# Side-chain substitutions in an antibody Fv against an Aliarcobacter butzleri acyltransferase

The target, an acyltransferase from Aliarcobacter butzleri: MLNKLNRKNGVNIKPGFYCVVGANISCGNNVNLNDTKIIDYGKVIIGDNVKFSGDNLILTSNHDIKDFNIVNIENVEIESNVWITYRCIILPGVKIGENSIIGAGSVVTKNIPANVIAAGNPCRVIKEIEK

The starting Fv, numbered sequentially along each chain: VH: EVQLQESGPSLVKPSQTLSLTCSVTGDSVSKQRWSWIRKFPGNKLEYMGYIKSNGETFYHPSLKSRISITRDTSKNQHYLQLSSVTTEDTATYYCANTNLNYWGEGTLVTVSA VL: DIVLTQSPATLSVTPGDSVSLSCRASQSVGDLLHWYQQKSHESPRLLIKYADRRASGIPSRFSGSGSGTDFTLSINSVETEDFGMYFCQQFNSLPYTFGGGTKLEIK

Backbone model:
């Protein structure tokens, strides 16, 4: 499973991890993928020190509503030091900015800026992180 | 309270390098993303780029070959360098924090022979 | 680049009037749009965060609305101190971009 990924060092998975292609996933160093399910018909680009706490789903494709034979592909990007907590769904085309935290049960429909805590469905910024 | 202050020469000759300093008080320069923005005559604002807390940078594509943003944590300062300037680089230059809720006072830089 | 088009370019009003300023994005920016005020010889001041949230210390006569591509800044009962430039700014996609501004001036 891990050998299918374009990854650096320290990438870990747990039982239940799933990917469709694998080759479309790139990871930096020290990434805990946990049991995340990744539907990587499009690219999924993950930076360094990213953590998934469990039961998360990443999508990169949808069928067109008017023509089911058309598949719309949009990449997902998760920048460094992001923490995706539990049972989050990340939709196609989303970019999650560095150092941000995605609260449990979130549906991330749009980009999340860096250095924030965001949560909900749809996921919105709750507060800015001061370091 | 975070305060930002730009400093540097107000007049730069064409083809030279524009160099500005942003001095930060009330926060550590290593804790945030720090941005440079400029305002041209005619009230056009341009986001020039930033430096992240880990030292990585983003530069506006139109400036990428000419811009450098750096920092000195011991002096709590970050810096803008813009090389090969022309009169089109005449603007008021601002530094700002990540969320753009703290801005410096701005410094007018005129590029003229 | 995401183009932000602000309208009108100039808005002439009498103090006490209520006004709306428009910002339209060339593609969706979600709610990742800020509004700034800039008075003569001053730095930009953050007014509205995330399309609809007043920044700290901003009077309640300022409000924002919209998401996606269409955004509005509303000023209820303009005061003399409100005259100046207003800019929208997106931070959804790099490079971040600003609108061309709306000048609010006394009639």
């Amino acid at each position: 499973m891990l050998n299918k990924l374009n990854r650096k060092n320290g990438v870990n998975i747990k039982p239940g991890f799933y990917c469709v292609v694998g080759a479309n996933i790139s990871c930096g160093n020290n990434v805990n993928l946990n049991d995340t399910k990744i539907i990587d018909y499009g690219k999924v680009i993950i930076g360094d020190n990213v953590k998934f706490s469990g039961d998360n789903l990443i999508l990169t494709s949808n069928h067109d509503i008017k023509d089911f034979n058309i598949v719309n592909i949009e990449n997902v990007e998760i920048e460094s030091n992001v923490w995706i907590t539990y049972r989050c769904i990340i939709l196609p085309g989303v970019k999650i900015g560095e150092n941000s935290i995605i609260g449990a049960g979130s549906v991330v429909t749009k980009n999340i800026p860096a250095n924030v805590i965001a949560a909900g469905n749809p996921c919105r910024v709750i507060k800015e992180i001061e370091k | 309270e975070v305060q930002l202050q730009e400093s540097g020469p107000s007049l730069v000759k064409p083809s030279q390098t524009l160099s500005l300093t942003c001095s930060v008080t009330g926060d550590s320069v290593s804790k945030q993303r720090w941005s440079w923005i400029r305002k041209f005559p005619g009230n056009k604002l341009e986001y020039m780029g930033y430096i992240k807390s880990n030292g990585e940078t983003f530069y506006h594509p139109s400036l990428k070959s000419r811009i450098s943003i750096t920092r000195d944590t011991s002096k709590n300062q970050h810096y803008l360098q813009l090389s090969s300037v022309t009169t089109e680089d005449t603007a008021t230059y601002y530094c700002a924090n990540t969320n753009l809720n703290y801005w410096g006072e701005g410094t007018l830089v005129t590029v003229s022979a | 680049d995401i183009v932000l088009t602000q309208s009108p370019a100039t808005l002439s009003v009498t103090p006490g009037d209520s006004v709306s300023l428009s910002c339209r994005a060339s593609q969706s920016v979600g709610d990742l749009l800020h509004w700034y005020q800039q008075k003569s010889h001053e730095s930009p001041r953050l007014l509205i965060k995330y399309a609809d949230r007043r920044a700290s210390g901003i009077p309640s006569r300022f409000s924002g609305s919209g998401s996606g591509t269409d955004f509005t800044l509303s000023i209820n009962s303009v005061e003399t101190e409100d005259f100046g430039m207003y800019f929208c700014q997106q931070f959804n996609s790099l490079p971040y971009t600003f609108g061309g501004g709306t000048k609010l001036e006394i009639k």

All structures and outcomes here are computed predictions, and real binding may differ.

## 1. Heavy N101M

The modelled interface improved with heavy N101M, in CDR-H3. Asn101 had made no steady contact, whereas the longer, flexible methionine packed against target Glu128. Nearby, heavy Thr98 gained packing on target Ala114, and heavy Asn99 a hydrogen bond to that residue's backbone, suggesting that the whole loop sat more snugly. This mutant became the running best.

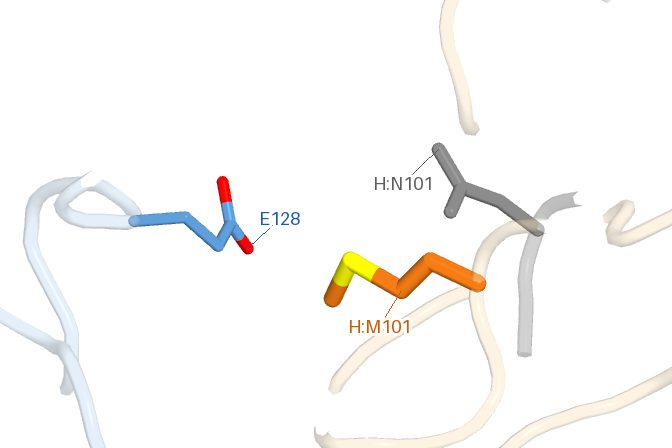
Heavy N101M beside target Glu128, with the old side chain gray, the new one orange and the target blue. Dashes in these pictures mark polar contacts in a single prediction; some don't hold up in repeat predictions, and the text doesn't count them.

## 2. Light N92D

Light N92D, in CDR-L3, was predicted to be harmless but no help. Aspartate is shaped much like asparagine, and it preserved the backbone and side-chain hydrogen bonds to target Asn111. The added charge apparently brought nothing, and Asn92 stayed.

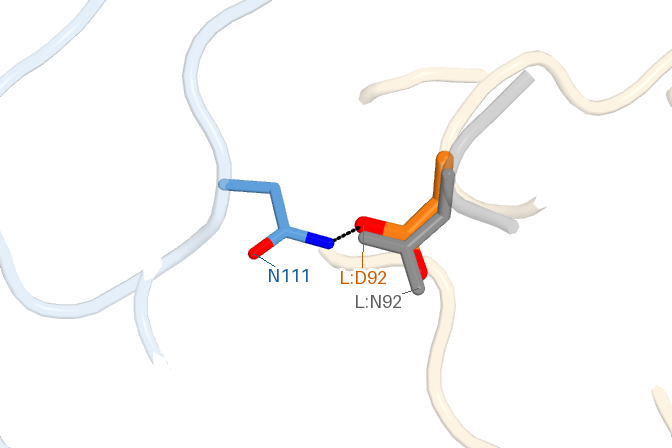
Light N92D with target Asn111.

## 3. Heavy T98A and light Y96W

The mutant combining heavy T98A and light Y96W scored below the running best and was dropped. In CDR-H3, Thr98 had packed against target Ala114 and Asn115, contacts that the smaller alanine lost. Heavy Asn99's hydrogen bond to the Ala114 backbone went too. Light position 96 had no steady contact either way, so the threonine's loss is the likelier cause, though it was not tested alone.

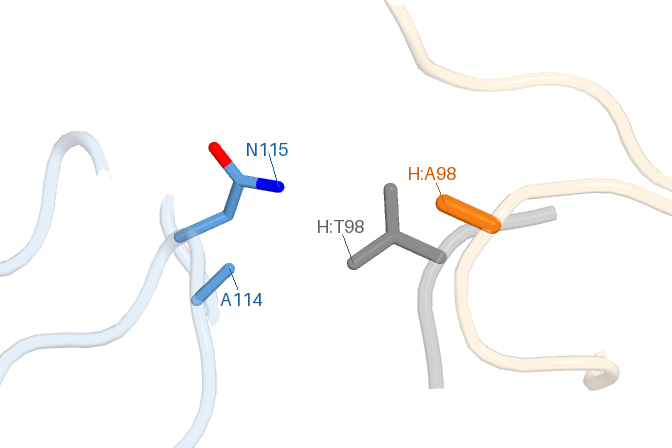
Heavy T98A with target Ala114 and Asn115.

## 4. Light R53Q and R54L

The calculation favored light R53Q with R54L, both in CDR-L2. Arg53 had hydrogen-bonded to the backbone of target Val125 while holding a positive charge close to target Arg124. Neutral glutamine kept the bond without the like charge. Neither residue at light position 54 made steady contact. Relief of repulsion is a plausible explanation, but the gain belongs to the pair, and both were carried forward.

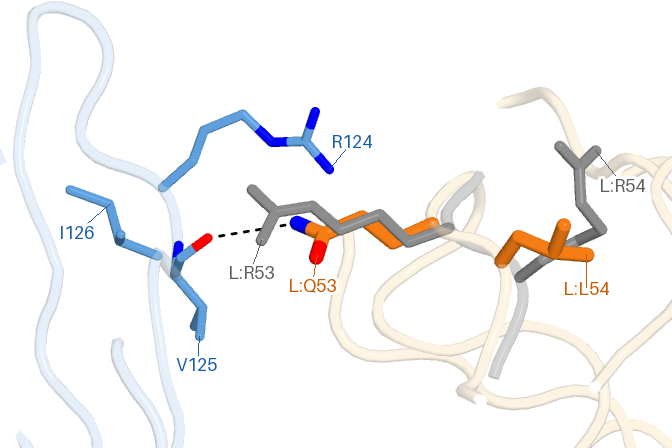
Light R53Q and R54L near target Arg124, Val125 and Ile126.

## 5. Heavy K31S and light D52E

With heavy K31S and light D52E, the modelled interface deteriorated sharply. In CDR-H1, Lys31 had hydrogen-bonded through its backbone to target Asn115, which serine only grazed. In CDR-L2, Asp52 had formed a salt bridge with target Arg124, but glutamate hardly reached it despite carrying the same charge. An extra methylene may have misplaced the carboxylate. Either loss could have mattered, and neither substitution was kept.

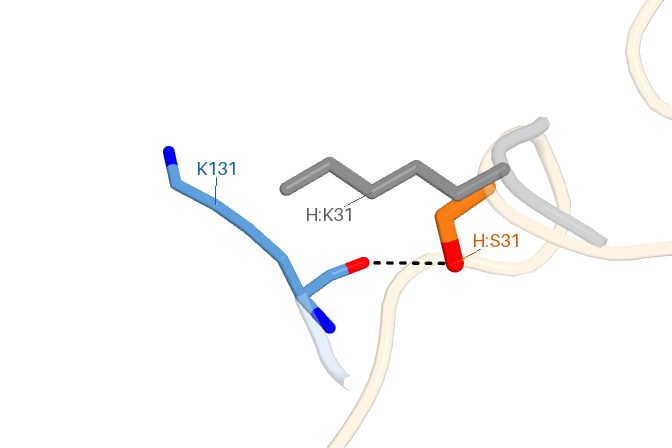
Heavy K31S near target Lys131.

## 6. Light D31Y and D52H

Light D31Y with D52H was strongly disfavored by the calculation. The aspartates, in CDR-L1 and CDR-L2, had each formed a salt bridge with target Arg124. Tyr31 still hydrogen-bonded to the arginine and packed against it, while His52 made no steady contact. These neutral contacts seemed a poor exchange for the charge pairing, so both aspartates remained.

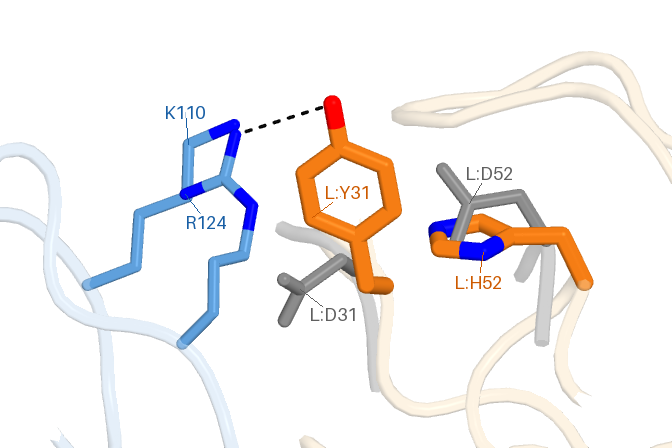
Light D31Y and D52H with target Lys110 and Arg124.

## 7. Heavy Y102P and light Y50L

Together, heavy Y102P and light Y50L were predicted to be very harmful and were discarded. The mutant could not be placed reliably on the target, leaving its contacts unknown. Heavy Tyr102, in CDR-H3, had only brushed target Glu130. Light Tyr50, in CDR-L2, had packed on target Val125 and hydrogen-bonded to Glu128 and, through its backbone, to Arg124. Leucine lacks the ring and hydroxyl, but proline could also have distorted CDR-H3.

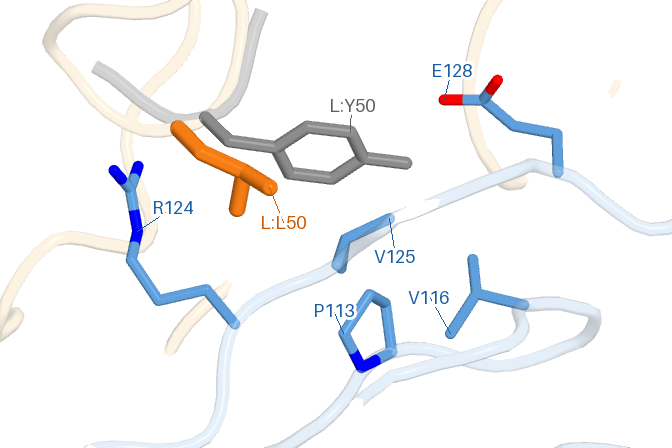
Light Y50L, laid onto the earlier design's pose, with target Pro113, Val116, Arg124, Val125 and Glu128.

## 8. Heavy R33N and S53R

Heavy R33N with S53R scored far below the running best, which stood. Arg33, in CDR-H1, had formed salt bridges with target Glu79 and Glu98, whereas asparagine managed only a hydrogen bond to Glu98. In CDR-H2, Ser53 had bonded to Glu98. Its replacement bonded to target Asn115 but brought positive charge near target Lys131.

Elsewhere, light Asp31 gained packing on target Arg124, while heavy Asn99 and light Asn92 lost hydrogen bonds. Moving positive charge away from the glutamates and toward a lysine probably contributed to the decline.

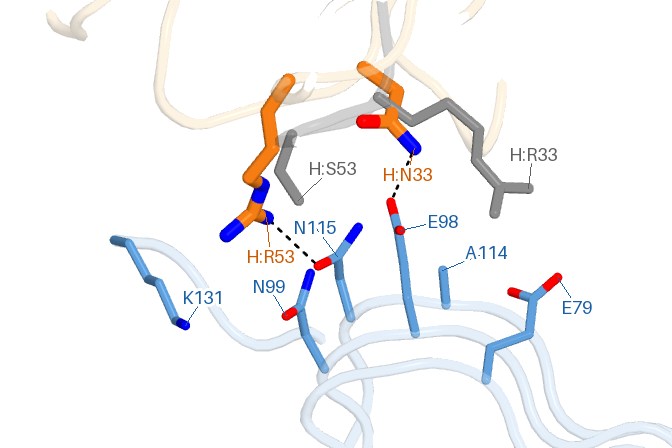
Heavy R33N and S53R with target Glu79, Glu98, Asn99, Ala114, Asn115 and Lys131.

## 9. Heavy K52H and N99L

The modelled interface deteriorated greatly under heavy K52H and N99L, and neither was retained. Lys52, in CDR-H2, had formed a salt bridge with target Glu79 and packed on Glu98. Heavy Asn99 had bonded to the backbone of target Ala114. The Fv now took a different pose, with His52 bonding to the backbone of target Ile73 and Leu99 packing on target Val71. Losing these polar anchors may have unseated it.

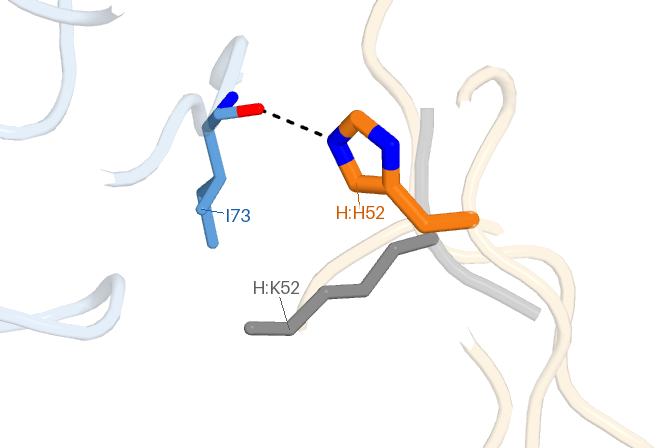
Heavy K52H near target Ile73, with the old binder laid onto the new pose.

## 10. Heavy N99G and light D52R

The calculation heavily disfavored heavy N99G with light D52R, leaving the running best unchanged. No trustworthy pose emerged, so any explanation rests on the old contacts. Glycine removed the side chain that had bonded to target Ala114 and may have loosened CDR-H3. Arginine reversed the charge that had paired with target Arg124, inviting repulsion.

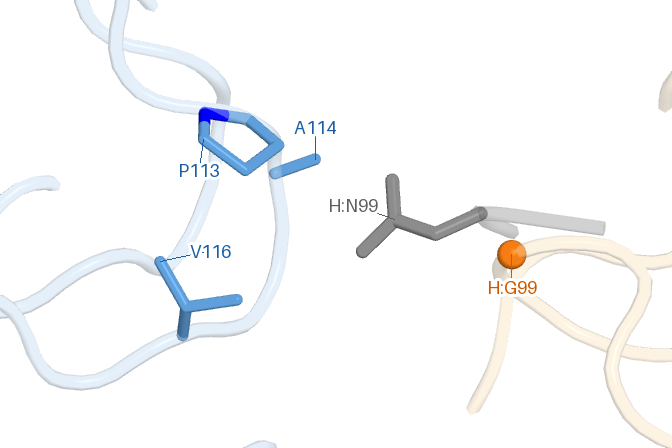
Heavy N99G with target Pro113, Ala114 and Val116.

## 11. Heavy S53R and light D52S

A large drop was predicted for heavy S53R with light D52S, and the pair was set aside. Heavy Arg53 gave up serine's hydrogen bond to target Glu98, instead bonding to and packing on target Asn99. Light Ser52, short and uncharged, lost the salt bridge to target Arg124. Both positions had featured in earlier declines, always alongside another substitution, so their shares remained uncertain.

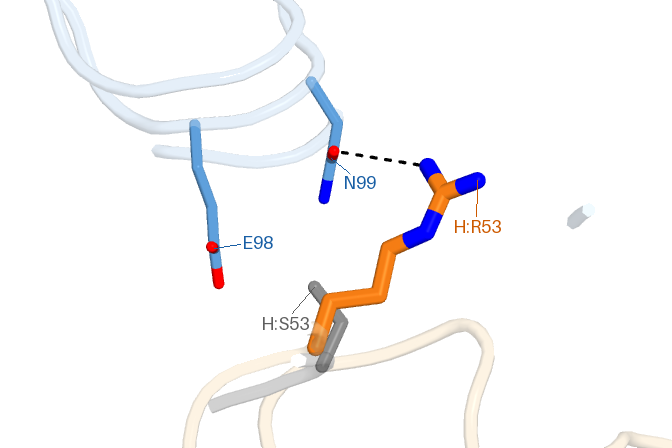
Heavy S53R with target Glu98 and Asn99.

## 12. Heavy D27P

Heavy D27P, in CDR-H1, scored above the running best and replaced it. Asp27 had lightly touched target Glu130, and proline made no steady contact, so no new interaction explained the gain. Removing a negative charge near a glutamate may have helped.

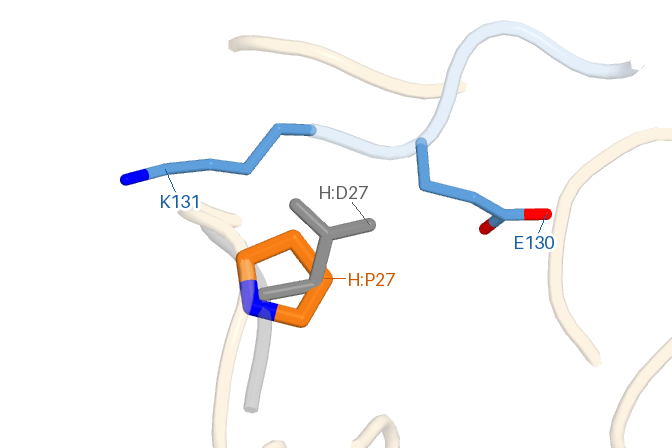
Heavy D27P near target Glu130 and Lys131.

## 13. Heavy N54D

The calculation was essentially indifferent to heavy N54D, in CDR-H2. Neither asparagine nor aspartate made steady contact with the target. A hydrogen bond from the backbone of heavy Lys31 to target Asn115 reappeared without a clear benefit, and Asn54 was retained.

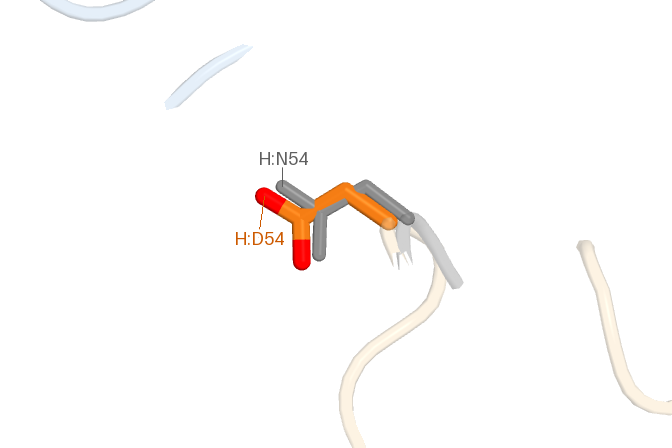
Heavy N54D, with no target residue close enough to be drawn.

## 14. Light L32D

Light L32D, in CDR-L1, was predicted to be severely harmful by itself. Leu32 had packed against target Asn111 and Pro113, and with aspartate there was no dependable pose. A carboxylate pressed against a proline ring would shed water with little compensation, which likely explains the result. Leucine stayed.

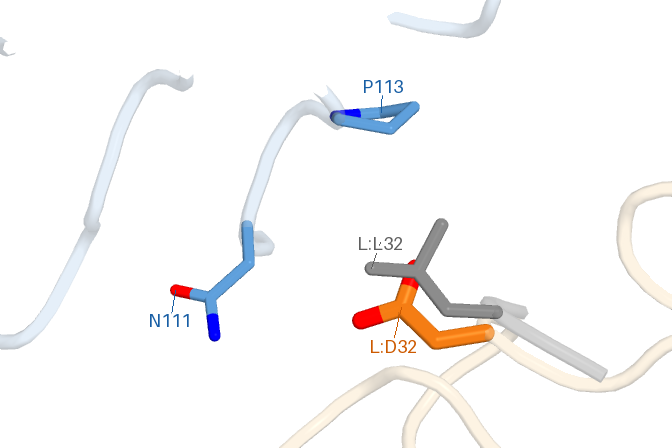
Light L32D, laid onto the earlier design's pose, with target Asn111 and Pro113.

## 15. Heavy P27Q

The modelled interface improved with heavy P27Q, which was kept. Proline had made no steady contact, and glutamine only skimmed target Glu130. Heavy Lys31 regained its backbone bond to target Asn115, but that had brought no clear gain in mutant 13, so the contacts explain little. Glutamine may have kept the benefit of neutrality while freeing the loop from proline's constraint.

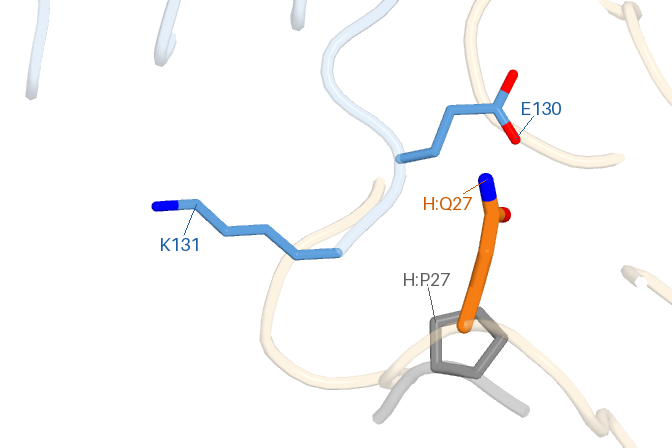
Heavy P27Q near target Glu130 and Lys131.

## What the predictions favor

Mutant 15 was the best overall, scoring far above the start with a confidently predicted interface. It carried heavy D27Q and N101M, and light R53Q and R54L.

Its sequence: VH: EVQLQESGPSLVKPSQTLSLTCSVTGQSVSKQRWSWIRKFPGNKLEYMGYIKSNGETFYHPSLKSRISITRDTSKNQHYLQLSSVTTEDTATYYCANTNLMYWGEGTLVTVSA VL: DIVLTQSPATLSVTPGDSVSLSCRASQSVGDLLHWYQQKSHESPRLLIKYADQLASGIPSRFSGSGSGTDFTLSINSVETEDFGMYFCQQFNSLPYTFGGGTKLEIK

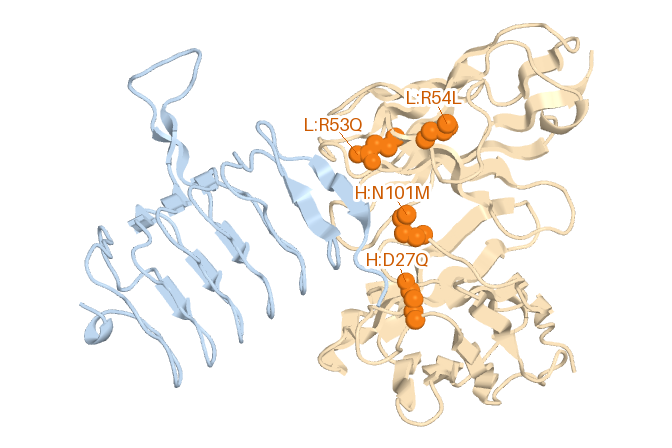
The final complex, with the target pale blue, the binder pale orange and side chains that differ from the start as orange spheres.

The predictions favor complementary charges. Target Glu79 and Glu98 paired with heavy Arg33 and Lys52, and target Glu128 with light Lys49. Target Arg124 suited aspartates at light 31 and 52, with neutral glutamine at light 53.

They also favor close packing: light Leu32 and Phe91 on target Pro113, light Tyr50 on target Val125, heavy Thr98 on target Ala114 and Asn115, and heavy Met101 on target Glu128. Small polar residues supplied hydrogen bonds, from heavy Ser53 to target Glu98, heavy Asn99 to target Ala114, and light Asn92 or Asp92 to target Asn111.

Single substitutions argue most clearly for methionine at heavy 101, glutamine at heavy 27, and avoiding aspartate at light 32. With less certainty, paired substitutions advise against arginine at heavy 53, shrinking heavy Thr98, replacing heavy Asn99 or light Tyr50, and disturbing the salt bridges, even by exchanging aspartate for glutamate at light 52.